# Changes to a minibinder against glutathione transferase

Target, glutathione transferase: MAPLKLHGSVLSTNTQRVLATLYEKEVEFELVNVNLGAGEHKQEPHISLNPFGQVPAAVDGDLKLFESRAISQYVAHQYASKGTQLGAAGNGYATILVWQEVESHQFDPSASKLVWEQVFKPVFGLPTDAALVAETEVTLGKVLDVYEARLSQSKYLASDSFTLADLHHLPNIQALLGTPSKKLFDSRPHVSAWVASITGRPAWGKVLALLPK

Starting binder and first template: MTEEEFREELGNYAQGYFGWDDDDESFAEFIEYLKSDKVLELFKKYGSVDDLIKSLFAAAFGSEEKYEEFLKRVR

A model of the two together, with the target as the first chain:
Amino acid sequence: MAPLKLHGSVLSTNTQRVLATLYEKEVEFELVNVNLGAGEHKQEPHISLNPFGQVPAAVDGDLKLFESRAISQYVAHQYASKGTQLGAAGNGYATILVWQEVESHQFDPSASKLVWEQVFKPVFGLPTDAALVAETEVTLGKVLDVYEARLSQSKYLASDSFTLADLHHLPNIQALLGTPSKKLFDSRPHVSAWVASITGRPAWGKVLALLPK
Amino acid sequence: MTEEEFREELGNYAQGYFGWDDDDESFAEFIEYLKSDKVLELFKKYGSVDDLIKSLFAAAFGSEEKYEEFLKRVR
């Protein structure tokens, strides 16, 4: 059977999310590079796999998927017998879905904005918008207060085991740990322990090892 | 690489990294910056998008040294 083909770029947080899933599941895959700088994600043949012109997309046999969080869900389900169990049977899957939606709708927007303002802008030579950073840190802080309370009663967000709900946070958390917004995670003891646990996973290390040196 | 190629590649990189739609507010802000003469200093500093990307990942880890130490531990 031909391995799953992941079309994307290691430079994309969305592609990194799927890579982390594939490494956790110990699924054989081929990374088909999509050159973001050259705009390949916006052109044929890529747009036939992802009609919104974004990365990633996945091909597994005859199945073609896009949306990183949907691809990661598919991998966790289809390869449930391999590697780390990232999903759950019974009602456990519903709780995982809840916290996956929380990541996508509550965590990601603020986290992404902080990464743009504090990582990308300084490197690109744009001035960081300090007022927007402060406002966004308040918003993200409120989300992390919810996480702090949840993690005081559960080892991971959705379960006492690591799941996709935790995994989906990895790209943005990693980037924010190199910024002053690291204080938002460090100041919350259960969040802090959770961040150390999930960023320390060997599968995430394999994703980071693919980054340019 | 030309100044115009650098501008285009950098815009495409940022859009692809964040998954921005063409009408995203942050993307619009960045496109305005890329039209300005300020980008010339960035182009002189890095010379290529590849070298700039290395700086992004060094920033994400807080230093190149921390990033290199991490890579040794995991691979």
């Amino acid at each position: 059977m031909a391995p799953l083909k992941l079309h994307g770029s290691v430079l994309s947080t969305n592609t990194q999310r799927v890579l982390a899933t594939l490494y956790e599941k110990e699924v054989e895959f081929e990374l088909v590079n999509v050159n973001l700088g050259a705009g390949e994600h916006k052109q044929e043949p890529h747009i036939s796999l992802n009609p919104f012109g974004q990365v990633p997309a996945a091909v597994d046999g005859d199945l073609k998927l896009f949306e990183s969080r949907a691809i990661s869900q598919y991998v966790a389900h289809q390869y449930a017998s391999k590697g780390t169990q990232l999903g759950a049977a019974g009602n456990g899957y519903a709780t995982i879905l809840v916290w996956q939606e929380v990541e996508s709708h509550q965590f990601d927007p603020s986290a992404s904005k902080l990464v743009w303002e504090q990582v990308f802008k300084p490197v690109f030579g744009l001035p960081t918008d300090a007022a927007l950073v402060a406002e966004t840190e308040v918003t993200l802080g409120k989300v992390l207060d919810v996480y702090e309370a949840r993690l005081s009663q559960s080892k991971y967000l959705a379960s006492d085991s690591f799941t996709l709900a935790d995994l989906h946070h990895l790209p943005n958390i990693q980037a924010l740990l190199g910024t002053p917004s690291k204080k938002l995670f460090d100041s919350r003891p259960h969040v802090s322990a959770w961040v150390a646990s999930i960023t320390g996973r060997p599968a995430w290390g394999k994703v980071l090892a693919l980054l340019p040196k | 690489m030309t100044e115009e190629e650098f501008r285009e590649e950098l815009g495409n990189y940022a859009q692809g990294y964040f998954g921005w739609d063409d009408d995203d507010e942050s993307f619009a802000e960045f496109i305005e910056y890329l039209k300005s003469d300020k980008v010339l200093e960035l182009f002189k500093k890095y010379g290529s998008v590849d070298d700039l990307i290395k700086s992004l990942f060094a920033a994400a880890f807080g230093s190149e040294e921390k990033y290199e130490e991490f890579l040794k531990r995991v691979r």

All structures and outcomes below were predicted by computer, and none was confirmed by experiment.

(1) The mutant carrying Q15S in helix 1 and Y67K in helix 5 was predicted to bind much worse. Serine lost the hydrogen bond that Q15 had made to target K42. Y67 had rested on target L211 and hydrogen-bonded to the P212 backbone, whereas lysine found no stable partner. Either loss could have mattered, and neither change was kept.

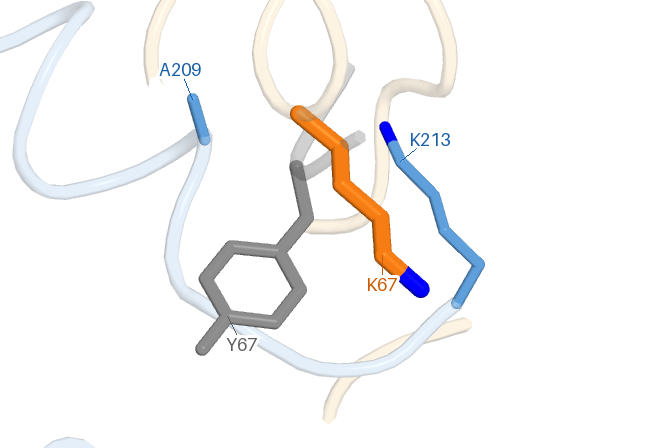
Y67K near target A209 and K213, with the old side chain in gray (overlaid on the new pose), the new one in orange and target residues in blue. Only one of the repeated predictions is pictured each time, with dashes for its possible hydrogen bonds; the text follows the consensus of the predictions, so the two can differ.

(2) L56I, in helix 4, was predicted to be neutral. Leucine had contacted target V119, F120, V123 and F124, and isoleucine retained F120 and V123. A nonpolar side chain of the same size apparently served this patch equally well. The template kept leucine.

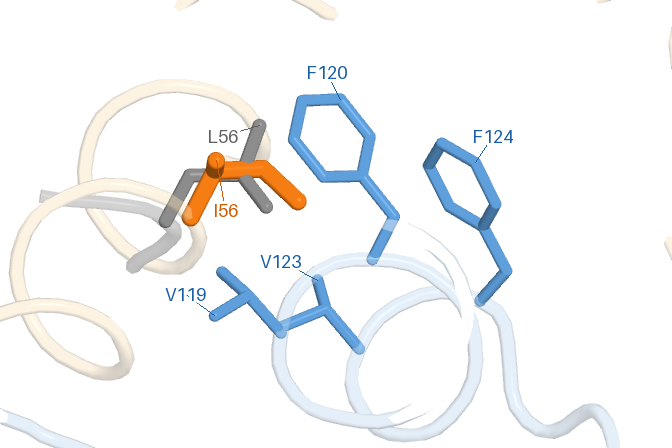
L56I with target V119, F120, V123 and F124.

(3) N12D in helix 1, combined with S26N in helix 2, was computed to be highly unfavorable. N12 had hydrogen-bonded to the backbone of target G37, while S26 had only grazed target W116. Aspartate lacks the amide hydrogen-bond donor of asparagine, a possible cause, but the mutant could not be placed reliably on the target and its contacts remained unknown. Both changes were discarded.

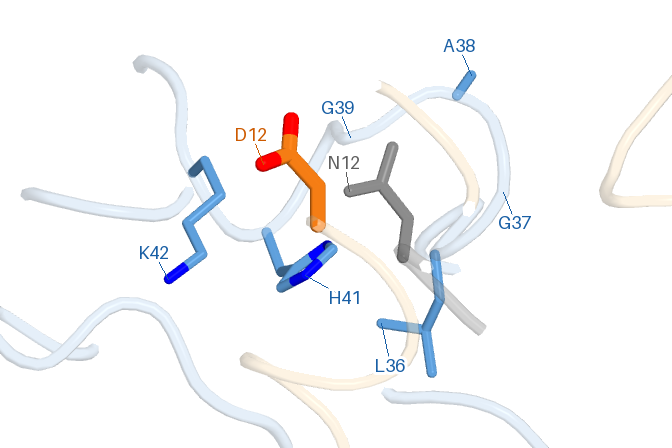
N12D with target L36, G37, A38, G39, H41 and K42.

(4) With E9Y and A14V, both in helix 1, the design was predicted to bind better. Tyrosine extended the contact at position 9 from target G37 to A38, and valine set a larger nonpolar group against target F124, which alanine had already touched. Fuller packing at either site may have explained the gain. This mutant became the template.

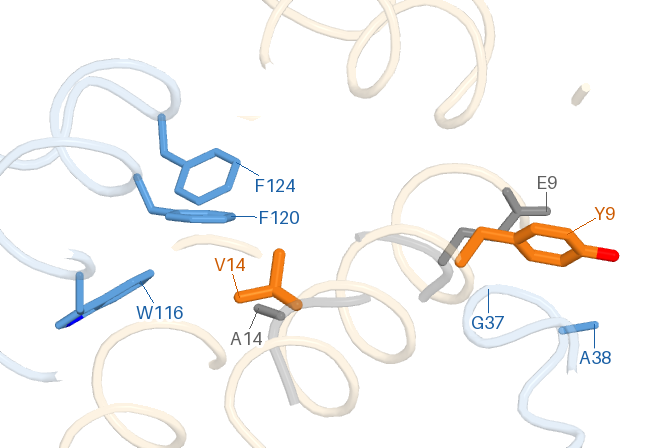
E9Y and A14V with target G37, A38, W116, F120 and F124.

(5) K54D, in helix 4, was expected to hurt. Lysine had lain against target P212, which aspartate hardly reached, and binder A58 lost contact with target K213. The long aliphatic stem of lysine probably suited the proline ring better than a short carboxylate did, and K54 was retained.

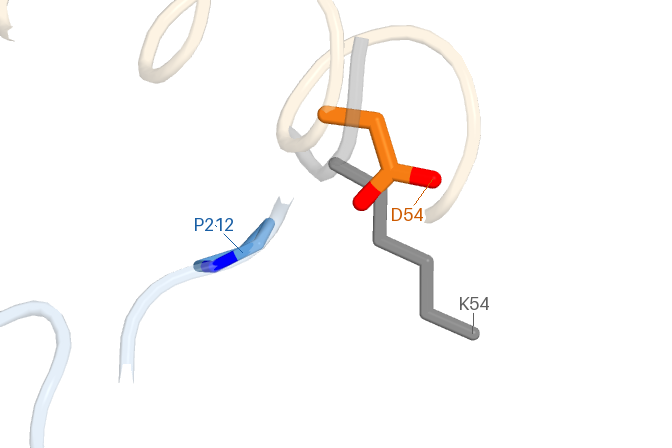
K54D beside target P212.

(6) The F61V mutant, also altered in helix 4, was expected to be a weaker binder. The phenyl ring had covered target Q174, A175, L208 and L211, whereas valine only brushed Q174 and the leucines. It was probably too small to span this surface and was not adopted.

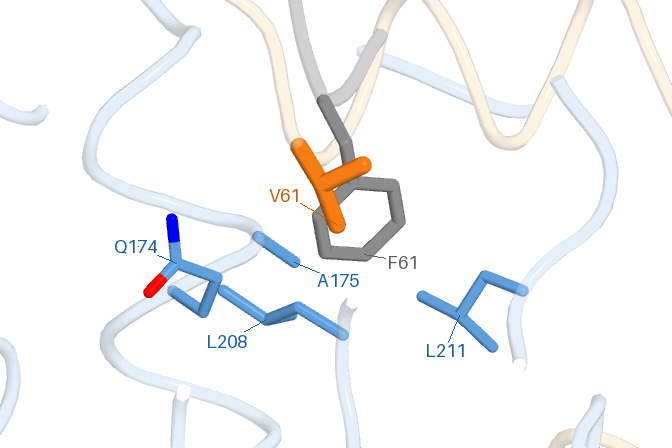
F61V with target Q174, A175, L208 and L211.

(7) L56S was predicted to be strongly deleterious. In this template, leucine had contacted target F120 and V123, but serine reached only V123. Compared with the tolerated isoleucine, this suggested that the site needed nonpolar bulk. Leucine stayed.

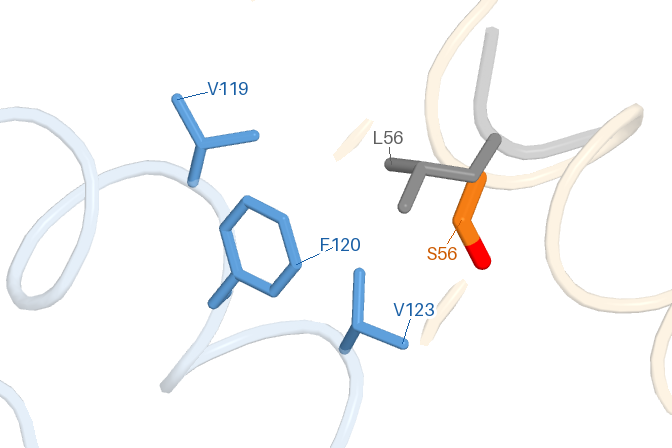
L56S with target V119, F120 and V123.

(8) Q15A was computed to be unfavorable. Alanine could not replace the hydrogen bond from glutamine to target K42 and made no lasting contact, and binder N12 also lost its bond to that lysine. The loss of these polar links was a plausible cause, consistent with the earlier mutant containing Q15S. The template was unchanged.

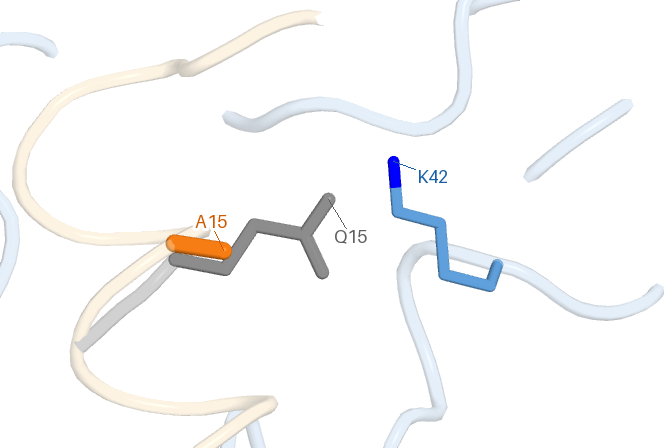
Q15A near target K42.

(9) The mutant combining F18I in helix 1 with E64F in helix 5 was predicted to bind far worse. F18 had nestled against target V115, W116 and F120, of which isoleucine kept only F120. E64 had been in marginal contact with target G178, and phenylalanine there made no persistent contact. The contacts pointed toward position 18, although the effects were not separated. Both changes were dropped.

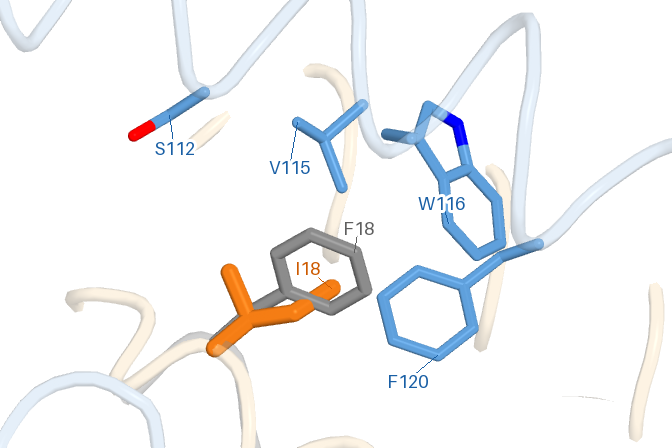
F18I with target S112, V115, W116 and F120.

(10) R75A, at the binder's C terminus, was expected to make little difference. Neither arginine nor alanine engaged the target consistently, which probably explained the tolerance. The template retained arginine.

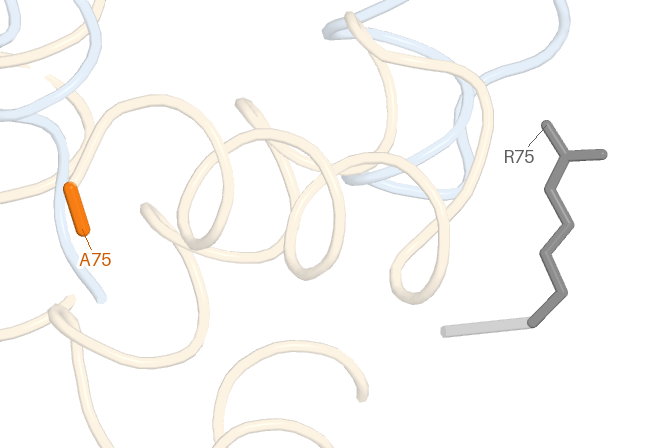
R75A with the old binder overlaid on the new pose and no target residue near enough to draw.

(11) F18E was computed to be very unfavorable. It replaced the ring that had met target V115, W116 and F120 with a carboxylate, which is costly to bury among nonpolar groups. That explanation remained tentative because no dependable model of the complex emerged. The change was rejected.

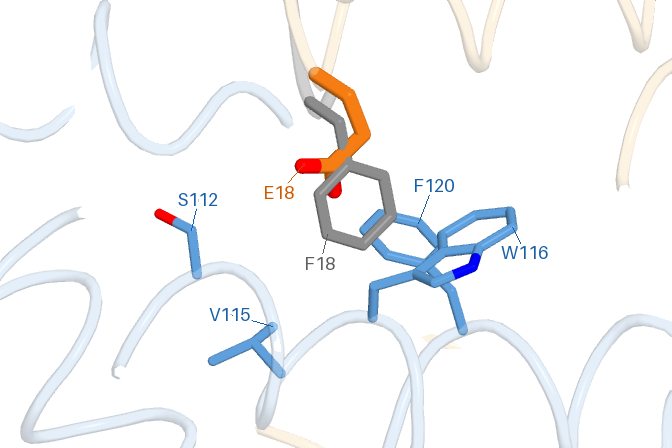
F18E with target S112, V115, W116 and F120.

(12) Y33Q, in helix 2, was predicted to be beneficial. Tyrosine had touched target F124 and L126, and glutamine kept only L126. Binder K38 replaced binder L42 against target F124, and the backbone of binder F61 gained a hydrogen bond to target Q174. These mixed shifts did not clearly explain the improvement. Y33Q joined E9Y and A14V in the template.

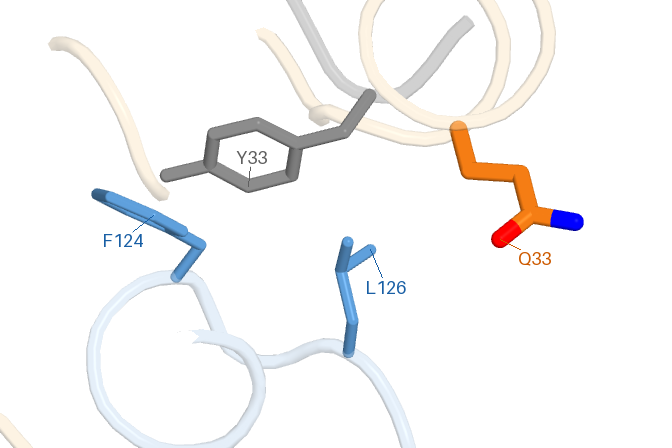
Y33Q with target F124 and L126.

(13) The Y13I mutant, altered in helix 1, was predicted to bind worse. Tyrosine had contacted target L11 and L36 and hydrogen-bonded to the L11 backbone. Isoleucine touched target L36 and G37 but lost both links to L11, presumably for lack of reach and a hydroxyl group. Y13 was kept.

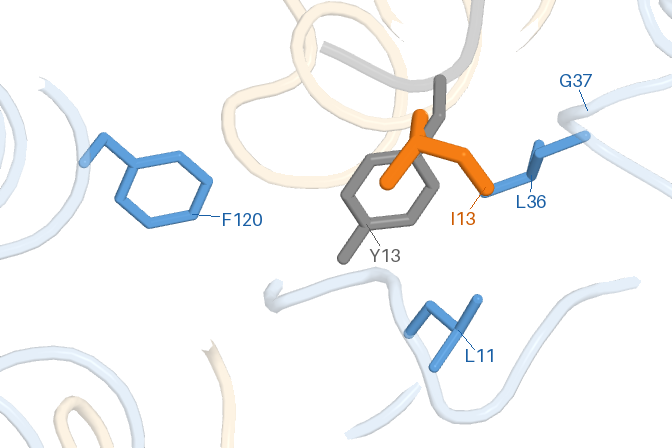
Y13I with target L11, L36, G37 and F120.

(14) L56A was expected to give a much weaker binder. Like serine, alanine kept the contact with target V123 and lost that with F120. Because alanine is nonpolar, lost volume explained the two results better than polarity did. Leucine again remained.

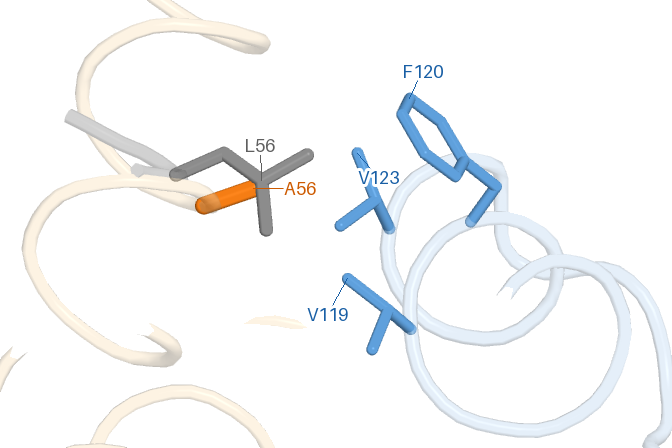
L56A with target V119, F120 and V123.

(15) F18L together with F61T was predicted to be highly deleterious. Leucine preserved the contacts of F18 with target W116 and F120. Threonine held only target L211, losing Q174, A175 and L208 as well as the bond from its backbone to Q174. This resembled F61V, though a cost from losing the ring at position 18 could not be excluded. Neither change was carried forward.

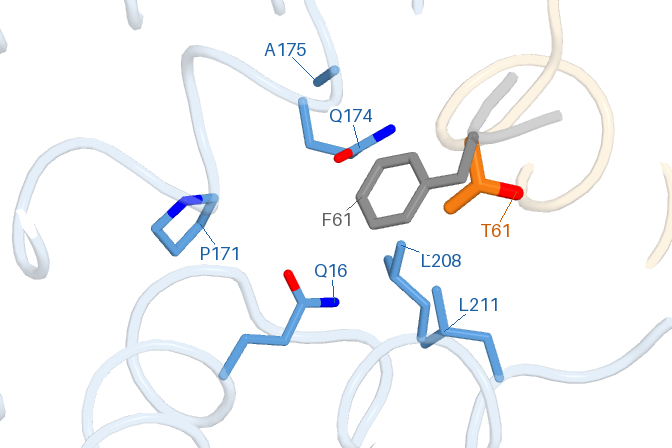
F61T with target Q16, P171, Q174, A175, L208 and L211.

(16) G16A, in helix 1, was computed to be favorable. Glycine had scarcely met target H41, whereas the added methyl group sat against both L36 and H41. Binder Q33 also gained contact with target F124 and a hydrogen bond to its backbone. Alanine may have filled a small gap and steadied the helix, and it entered the template.

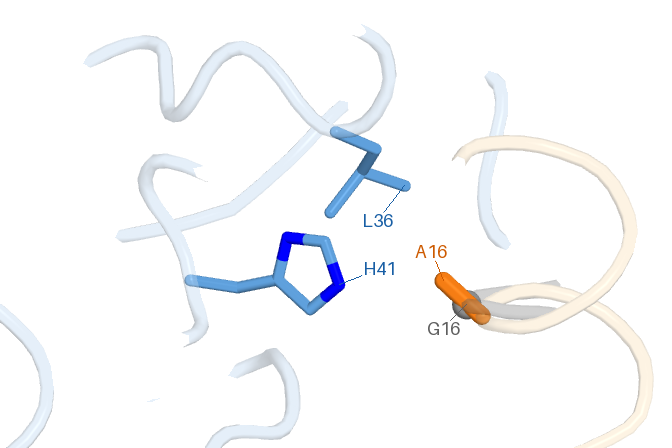
G16A with target L36 and H41.

(17) Q33W, paired with F57H in helix 4, was expected to hurt considerably. Tryptophan still touched target F124 and L126 but lacked glutamine's hydrogen bond to the F124 backbone. F57 had bridged target L11 and L211, while the more polar histidine kept only L11. Either loss might have been responsible, and both changes were rejected.

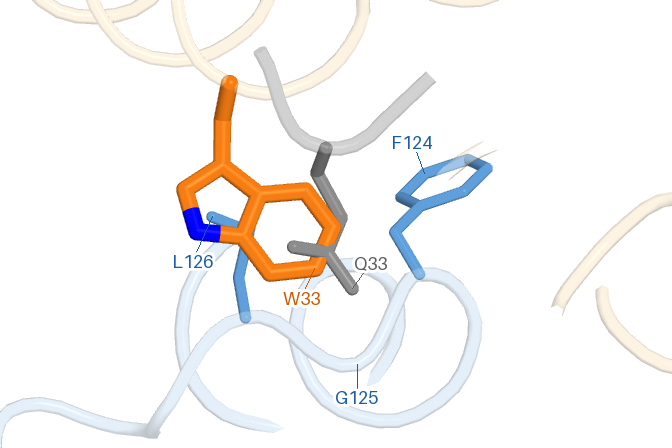
Q33W with target F124, G125 and L126.

The best design was mutant 16, which carried E9Y, A14V, G16A and Y33Q and was predicted to bind far better than the starting binder, with a confidently modelled interface.

Final sequence: MTEEEFREYLGNYVQAYFGWDDDDESFAEFIEQLKSDKVLELFKKYGSVDDLIKSLFAAAFGSEEKYEEFLKRVR

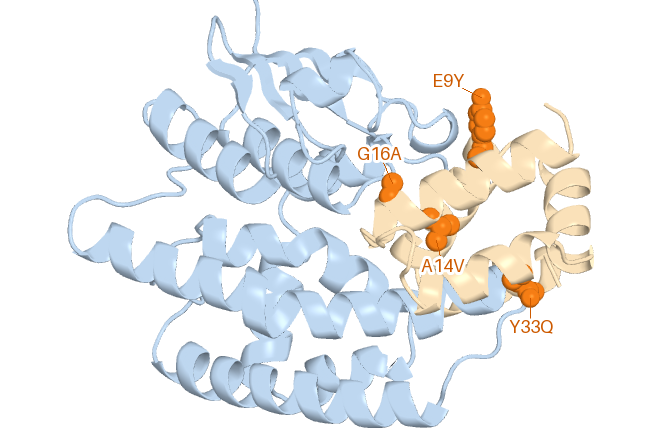
The final complex, with the target in pale blue, the binder in pale orange and the E9Y, A14V, G16A and Y33Q side chains as orange spheres.

Overall, the predictions favored substantial nonpolar side chains against the target's hydrophobic surfaces. These were phenylalanine at binder position 18 against target V115, W116 and F120, leucine or isoleucine at 56 against target F120 and V123, and phenylalanine at 61 across target Q174, A175, L208 and L211. Around them, the predictions preferred side chains able to reach hydrogen-bond partners, with binder Y13 meeting the target L11 backbone and binder Q15 meeting target K42. They also favored alanine over glycine at binder position 16, glutamine over tyrosine at 33, and Y9 with V14, which were tested only as a pair.

The changes to avoid, by these predictions, were small side chains at binder positions 15, 56 and 61, isoleucine at 13, and acidic residues at 18 and 54. Replacing binder N12, F57 or Y67 was disfavored only in double mutants, so their individual importance remained uncertain.